The starting design is a nanobody that lies against a strand of its target, an ABM domain-containing protein from Bradyrhizobium, and reaches the neighbouring helix and loops.

Target sequence: MNVYVSVTGFRPHRGITRLVRFWWHTLRAVRQARAASGNLRVALRPVNGIYHTLTVWTDEASMRAYVKSGAHRRAMIGFRDLGAGKTLGFVSDAEPSWDIAYARWQREARDV

Starting design: QLQLVESGGGLVQAGGSLRLSCTASGRTYSMGWFRQGPGKEREFVARIGRSGGSTYYADSVKGRFTISRDNAKNTLYLQMNSLKSEDTAVYYCAARRPAPGEIGGYYQSWGKGTRVTVSS

Predicted structure:
């Protein structure tokens, strides 16, 4: 069965206030993704100061509907001064392992 | 590997009812029903929490479908009432399983599906 995979990596700027705001937005966005129609998986993986979010969806349209939603949209506005991120989206014929998704993110992700 | 087997699909006239079942080979946590209509991508139908108390439905089925479970029998149910031709699809049972770093687990196990055809 085909899935749509989204991998984001975000490096927050230093500062206690910025970290608190980063985590507040991140946890709200992650909770909303888990609850969204068509969501199959939400994983959070920290690697060397970069926080990765892997989400898997039944289709790209479901992922895009989530991206337009309230908590995610608010988080994107708030993240502009909280740090830097790169993202990758792709269709796959099976859910990838984290290692495969991470390797693809390293090679192919683009700035947000 | 957890195995999931759906049953109860068939041909039914519009306005009719069907009850789908999904038997799991072992312990399950959160579970759900998904469907794929002809020429369409797979879509979410309903999900239910481990205890059976937390239910969520797609807007297209809300008020017509009821998800339930019997944990003693390792069985998930979908009661489908007031069926419409748009409900024609292969229906899949899926089970979320906990894993480290996974928010609320993820749908790791899937059934092969049971076909529902709604005729006018």
């Amino acid at each position: 069965m085909n899935v749509y995979v989204s991998v984001t990596g975000f490096r927050p700027h230093r500062g206690i206030t910025r970290l608190v705001r980063f985590w507040w937005h991140t946890l709200r966005a992650v909770r909303q993704a888990r609850a969204a129609s068509g969501n199959l998986r939400v994983a959070l993986r920290p690697v060397n100061g970069i926080y990765h979010t892997l989400t898997v969806w039944t289709d790209e349209a479901s992922m895009r509907a989530y991206v337009k939603s309230g908590a995610h949209r608010r988080a994107m506005i708030g993240f502009r001064d909280l740090g830097a991120g790169k993202t990758l989206g792709f269709v796959s014929d099976a859910e990838p392992s984290w290692d495969i998704a991470y390797a693809r993110w390293q090679r192919e992700a683009r700035d947000v | 590997q957890l195995q999931l087997v759906e049953s109860g699909g068939g041909l039914v006239q519009a306005g009719g009812s069907l009850r789908l079942s999904c038997t799991a080979s072992g312990r399950t946590y959160s579970m759900g029903w998904f469907r794929q209509g002809p020429g369409k991508e797979r879509e979410f139908v309903a999900r239910i929490g481990r205890s059976g108390g937390s239910t969520y439905y797609a807007d297209s089925v809300k008020g017509r479908f009821t998800i339930s479970r019997d944990n003693a029998k390792n069985t998930l149910y979908l009661q489908m009432n007031s069926l419409k031709s748009e409900d024609t699809a292969v229906y899949y049972c899926a089970a979320r399983r906990p894993a480290p770093g996974e928010i609320g687990g993820y749908y790791q196990s899937w059934g092969k599906g049971t076909r529902v055809t709604v005729s006018s």

Numbering runs sequentially along each chain, without an antibody scheme. All structures and outcomes here are computed, and none has been checked by experiment.

The binder's long CDR3 loop pairs with the target backbone: Gly101, Ile103 and Tyr107 hydrogen-bond to target Leu44, Val42 and Leu40, respectively. Binder Glu102 forms salt bridges with target Arg41 and Arg45. From the framework, Phe34 and Trp110 rest on target Leu40, Phe44 meets target Ser37, and Arg42 holds the target's N-terminus.

Each candidate is built from, and compared with, the best design so far, called the incumbent.

## Candidate 1

Q: Binder Arg96 hydrogen-bonds to target Asn39, and binder Tyr106 leans on target Arg41. What do R96K and Y106G do together?

A: They are predicted to destabilize the complex greatly, and no reliable pose emerges. Lysine offers fewer hydrogen-bonding options and glycine has no ring, but the two effects cannot be separated.

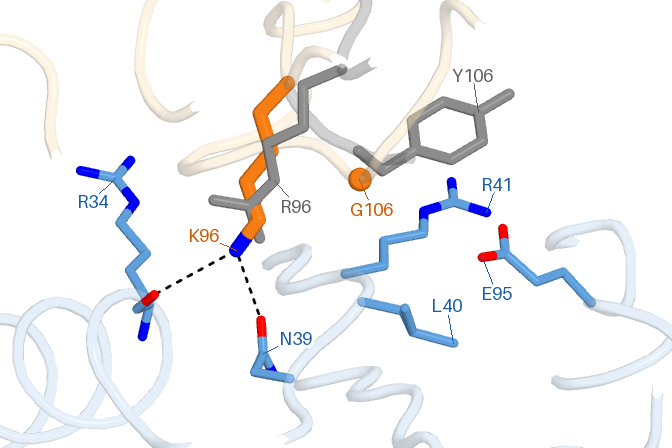
R96K and Y106G near target Asn39 and Arg41, with old side chains gray, new ones orange and target residues blue. Only one of the repeated predictions is pictured each time, with dashes for its possible hydrogen bonds; the discussion ignores those that don't recur across predictions.

## Candidate 2

Q: Binder Glu102 bridges target Arg41 and Arg45, while binder Tyr107 covers target Leu40. How does E102D with Y107V fare?

A: Strong destabilization is predicted, with the binder's placement uncertain. Both side chains shrink, so either may fall short of its partners.

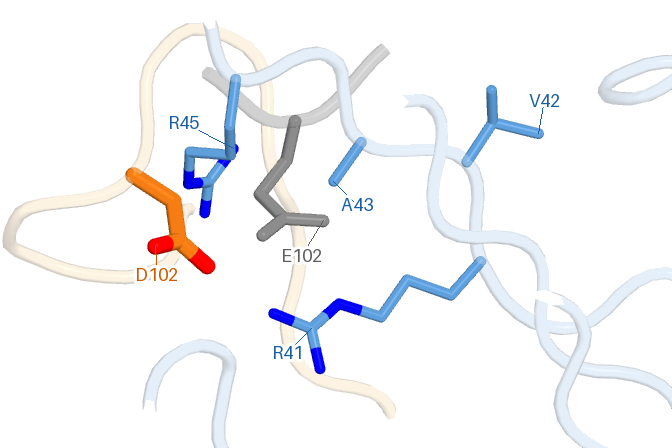
E102D laid onto the incumbent's pose, beside target Arg41 and Arg45.

## Candidate 3

Q: Binder Gly104 only grazes target Arg34. What follows from G104F?

A: This replacement is predicted to destabilize the complex. No dependable pose is found; the site may lack room for a ring, or the loop may need glycine's flexibility.

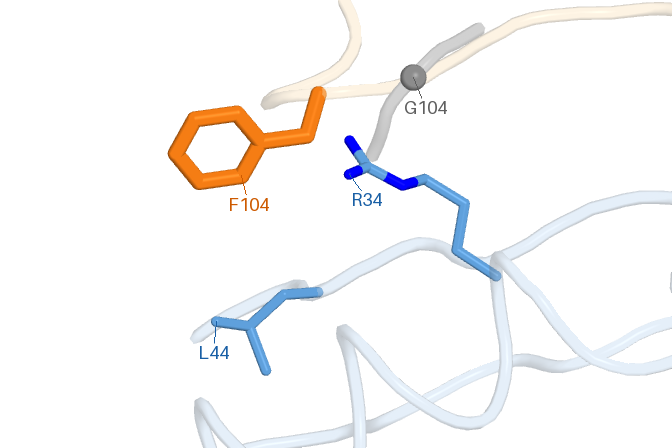
G104F overlaid on the incumbent's pose, with target Arg34 and Leu44.

## Candidate 4

Q: Binder Ile103 nestles among target Val30, Arg34 and Val42. What is the effect of I103Y?

A: The complex is predicted to be less stable, and its arrangement is unresolved. Tyrosine may be hard to accommodate in the loop as it stands, though no contacts confirm this.

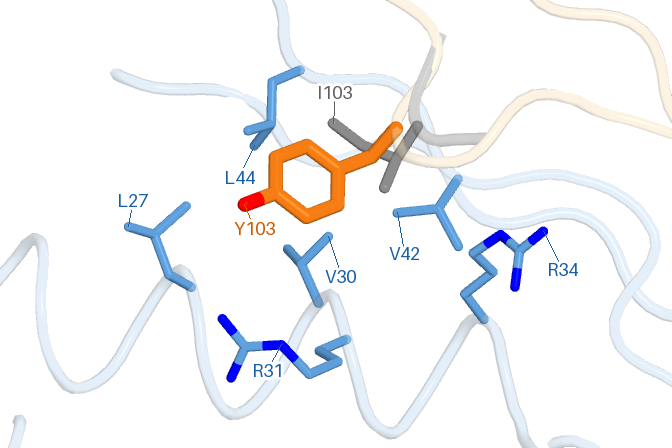
I103Y among target Val30, Arg34, Val42 and Leu44.

## Candidate 5

Q: Binder Tyr107 both lies against target Leu40 and pairs with its backbone. What happens with Y107K?

A: A large loss of stability is predicted, without a trustworthy pose. Lysine could make the same backbone bond, so the likely cost is trading an aromatic surface for a charge beside leucine.

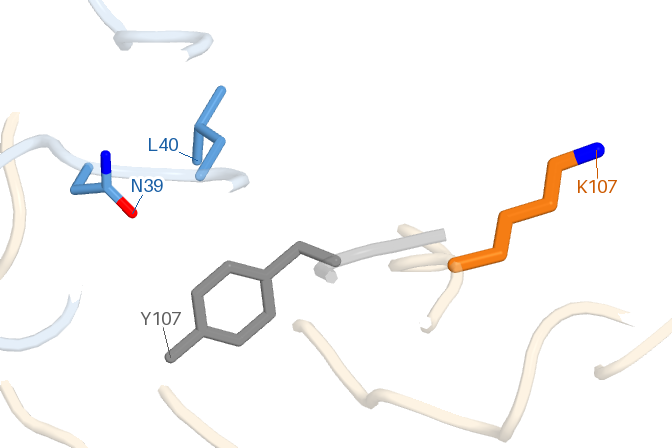
Y107K placed on the incumbent's pose, near target Asn39 and Leu40.

## Candidate 6

Q: R96Y and Y107V alter the binder residues that meet target Asn39 and Leu40, respectively. What results?

A: The pair is predicted to destabilize the complex severely, leaving no clear binding mode. Candidate 2 also contains Y107V, which casts suspicion on valine without isolating it.

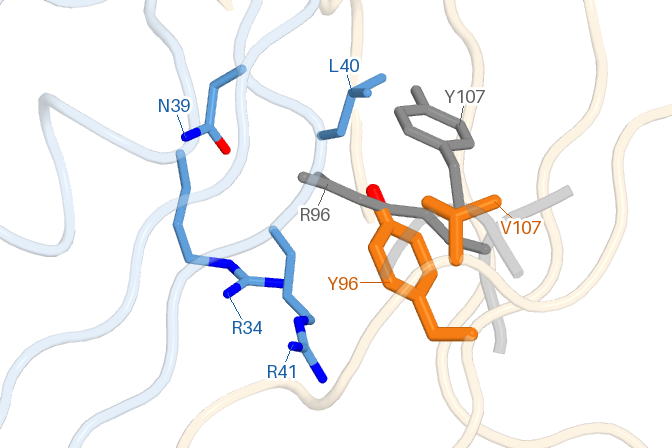
R96Y and Y107V with target Arg34, Asn39 and Leu40.

## Candidate 7

Q: Binder Arg47 hydrogen-bonds to the backbone of target Ala35, and binder Tyr106 touches target Arg41. What about R47S with Y106D?

A: Predicted stability falls sharply, and the pose is uncertain. Serine may be too short for the bond, or aspartate may be repelled by nearby target Glu95.

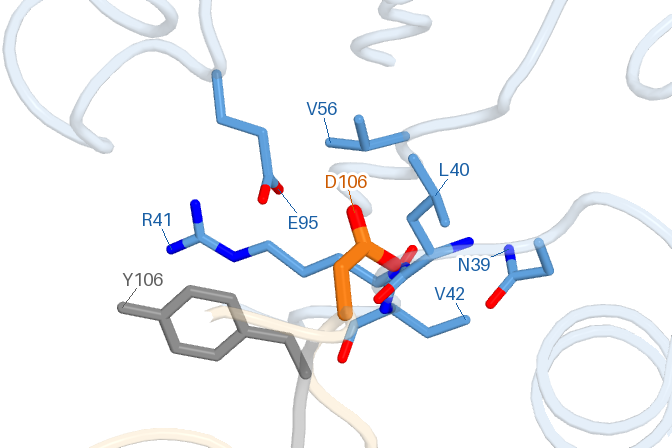
Y106D laid onto the incumbent's pose, near target Arg41 and Glu95.

## Candidate 8

Q: Binder Ile103 contacts target Val30, Arg34 and Val42, and binder Tyr106 contacts target Arg41. How do I103Y and Y106H behave together?

A: They are predicted to stabilize the complex, and both pass into the new incumbent. Tyr103 rests on target Val30 and Leu44 and keeps the backbone bond to Val42. His106 still touches target Arg41 and adds packing and a hydrogen bond with target Glu95. Since I103Y alone loses ground, Y106H makes the difference in this setting, probably through that new bond.

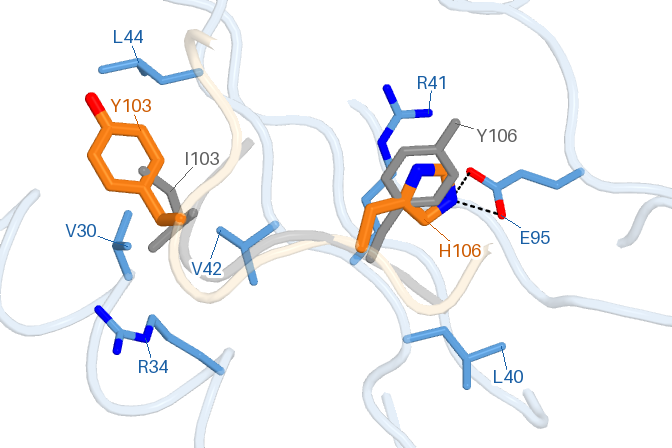
I103Y and Y106H with target Val30, Arg41, Leu44 and Glu95.

## Candidate 9

Q: Binder Gly101 uses its backbone to hydrogen-bond with target Leu44 and Arg45. What does G101R do?

A: It is predicted to destabilize the complex greatly, and no convincing pose remains. A side chain may crowd the paired backbones, and this one also brings positive charge toward target Arg45.

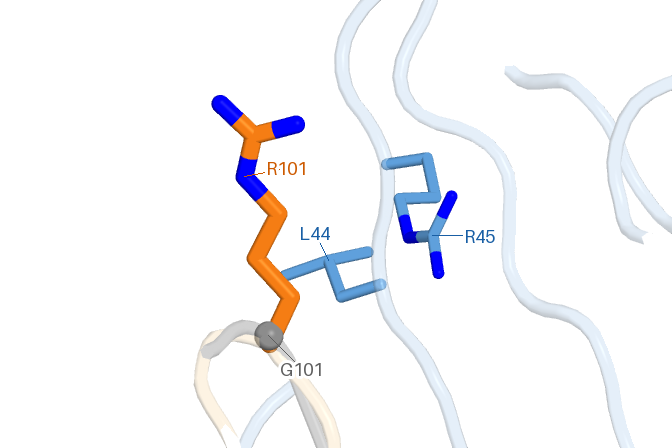
G101R beside target Leu44 and Arg45.

## Candidate 10

Q: G101V puts an uncharged side chain on the same binder glycine, next to target Leu44 and Arg45. How does it compare with the incumbent?

A: The modelled complex is far less stable and has no settled geometry. Charge cannot explain this, which suggests that bulk or lost backbone freedom matters.

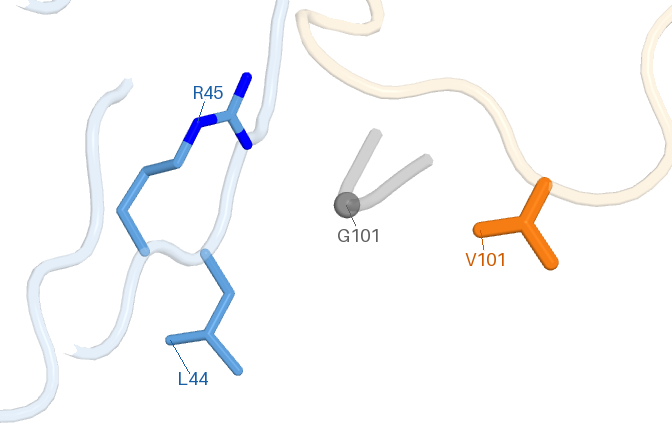
G101V overlaid on the incumbent's pose, by target Leu44 and Arg45.

## Candidate 11

Q: Binder His106 touches target Arg41 and hydrogen-bonds to target Glu95. What comes of H106D?

A: Marked destabilization is predicted, with no reliable placement. Aspartate might attract the arginine, but losing the ring and facing the glutamate's negative charge probably outweigh that.

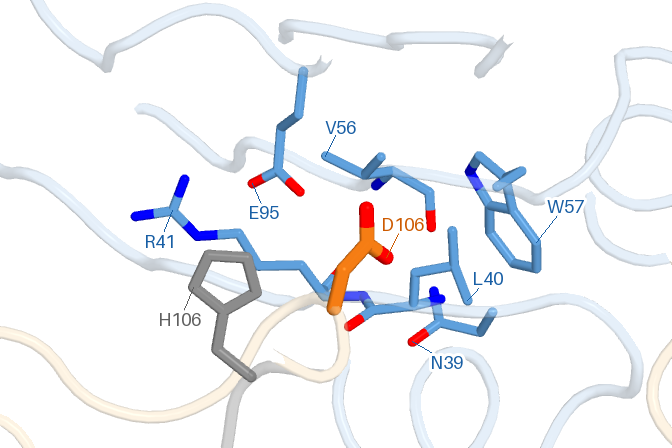
H106D placed on the incumbent's pose, with target Arg41 and Glu95.

## Candidate 12

Q: In the incumbent, Arg96 bonds to the backbone of target Arg34, and His106 engages target Arg41 and Glu95. What do R96T and H106Y bring?

A: Together they are predicted to destabilize the complex heavily, and the pose is unresolved. Two hydrogen bonds are at risk, so neither replacement can take sole blame.

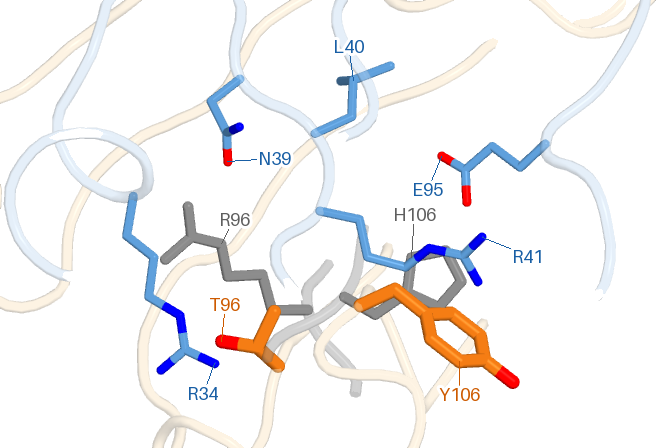
R96T and H106Y near target Arg34, Arg41 and Glu95.

## Candidate 13

Q: Binder Arg47 lies against target Ala35 and bonds to its backbone. How does R47I fare?

A: Computed stability drops steeply, leaving no dependable pose. Isoleucine's side chain cannot donate a hydrogen bond, so this framework anchor is probably lost.

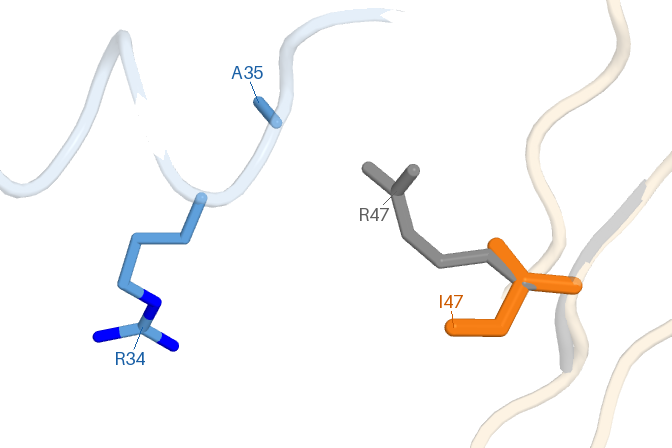
R47I laid onto the incumbent's pose, beside target Arg34 and Ala35.

## Candidate 14

Q: Binder Tyr103 sits on target Val30 and Leu44. What happens when Y103F removes its hydroxyl?

A: The replacement is predicted to stabilize the complex and joins the incumbent. Phe103 keeps those contacts and the backbone bond, and now also presses against target Val42. Elsewhere, binder Arg96 regains its bond to target Asn39. A wholly nonpolar ring likely suits this hydrophobic patch better.

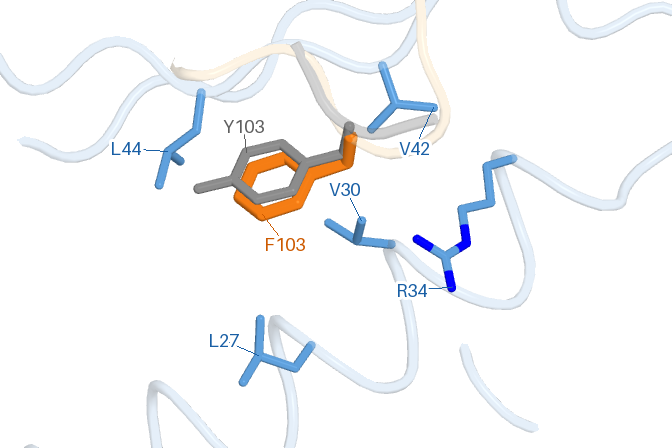
Y103F among target Val30, Val42 and Leu44.

## Candidate 15

Q: Binder Glu102 forms salt bridges with target Arg41 and Arg45. What does E102D do alone?

A: It is predicted to destabilize the complex substantially. Asp102 holds target Arg41 but loses Arg45, while binder Arg96 loses its bonds to target Asn39 and sits near the like charge of target Arg34. One carbon shorter, aspartate seems unable to span both partners.

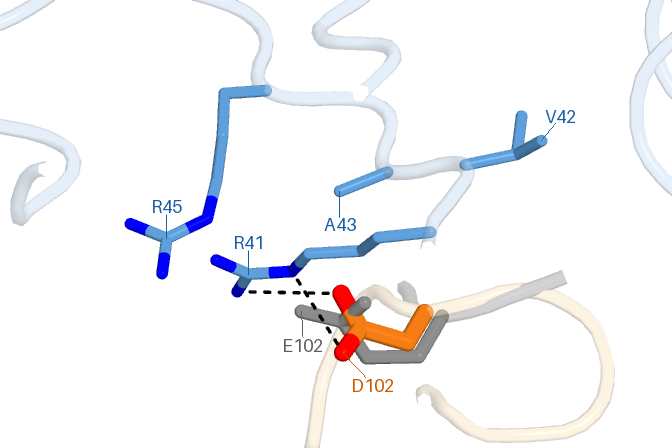
E102D with target Arg41 and Arg45.

## Candidate 16

Q: Binder Gly104 still makes only glancing contact with target Arg34. What is the result of G104Y?

A: A much less stable complex is predicted, with no clear pose. As with phenylalanine here, a ring probably crowds the site or distorts the loop.

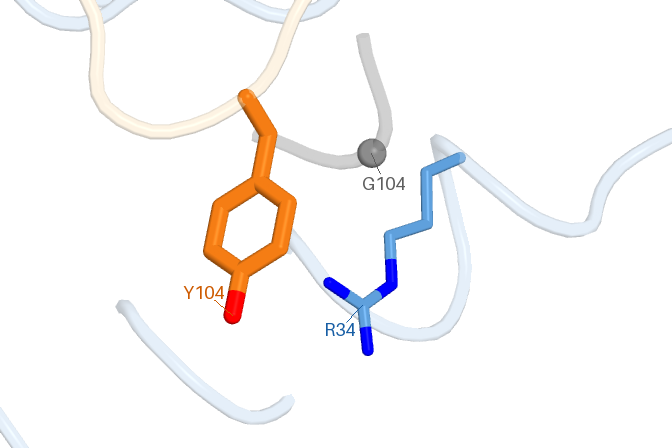
G104Y overlaid on the incumbent's pose, next to target Arg34.

## Candidate 17

Q: G101N gives a small polar side chain to the binder glycine that bonds with target Leu44 and Arg45. What follows?

A: The prediction is a large destabilization. Asn101 keeps the bond to target Leu44 but not to Arg45. Binder Arg96 loses target Asn39 and nears the positive target Arg34, and binder Tyr92 takes over from Trp110 against target Met1. All three replacements of this glycine fare badly, suggesting that a side chain here disturbs the binder's seating.

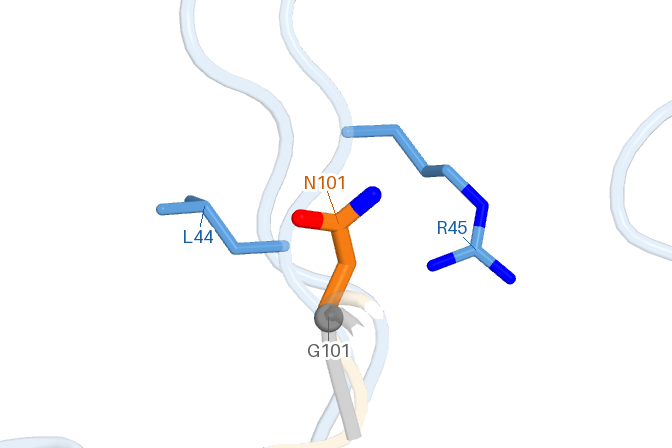
G101N beside target Leu44 and Arg45.

## Candidate 18

Q: Binder Ser30 has no lasting contact with the target. What effect, if any, does S30P have?

A: It is predicted to stabilize the complex and is carried forward. Pro30 makes no consistent contact either, and two hydrogen bonds disappear: binder Arg96 to the target Asn39 backbone, and binder Gly101 to target Arg45. The contacts do not explain the gain, though proline may stiffen the binder helpfully.

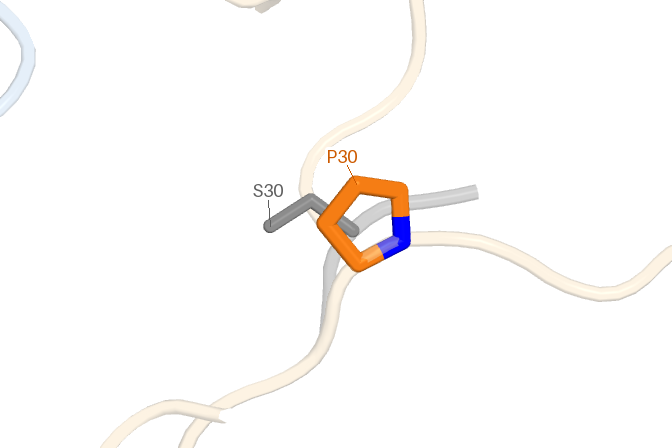
S30P, with no target residue close enough to be drawn.

## Candidate 19

Q: Binder Glu102 lies along target Arg41 and pairs with both its charge and that of target Arg45. How does E102L perform?

A: Leucine is predicted to destabilize the complex greatly, and no credible pose results. It can form neither salt bridge, so charge appears to matter as well as reach.

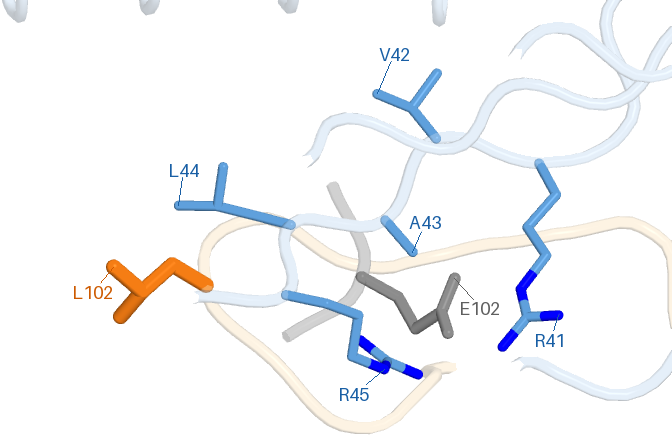
E102L placed on the incumbent's pose, near target Arg41 and Arg45.

## What the predictions favor

The best of the series is candidate 18, which differs from the start by S30P, I103F and Y106H. It is predicted to form a far more stable complex than the starting design, although confidence in its modelled interface is only moderate.

Final design: QLQLVESGGGLVQAGGSLRLSCTASGRTYPMGWFRQGPGKEREFVARIGRSGGSTYYADSVKGRFTISRDNAKNTLYLQMNSLKSEDTAVYYCAARRPAPGEFGGHYQSWGKGTRVTVSS

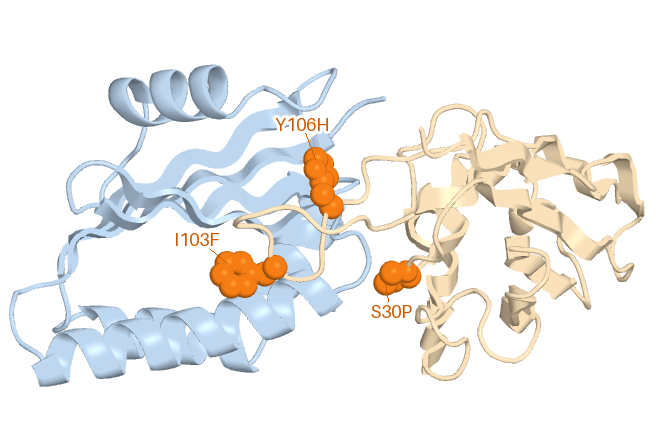
The whole final complex, with the target pale blue, the binder pale orange and the side chains changed by S30P, I103F and Y106H as orange spheres.

The predictions favor a binder loop that pairs its backbone with the target strand at Leu40, Val42 and Leu44. Along that loop, position 102 does best with glutamate, which has the length and charge to engage target Arg41 and Arg45. Position 103 suits phenylalanine, facing target Val30, Val42 and Leu44, at least when histidine at 106 reaches target Glu95. Tyrosine is preferred at 107, over target Leu40.

Elsewhere in the binder, the predictions favor Arg47 against target Ala35 and proline at 30, whose benefit seems indirect. Binder Arg96 bonds to target Arg34 and Asn39, but is never replaced alone. Framework Phe34, Arg42, Phe44 and Trp110 also line the interface, with alternatives untested.

The changes to avoid in the binder are side chains in place of Gly101 or Gly104, a shorter or uncharged residue at 102, an acid at 106, and loss of the ring at 107 or the hydrogen-bond donor at 47.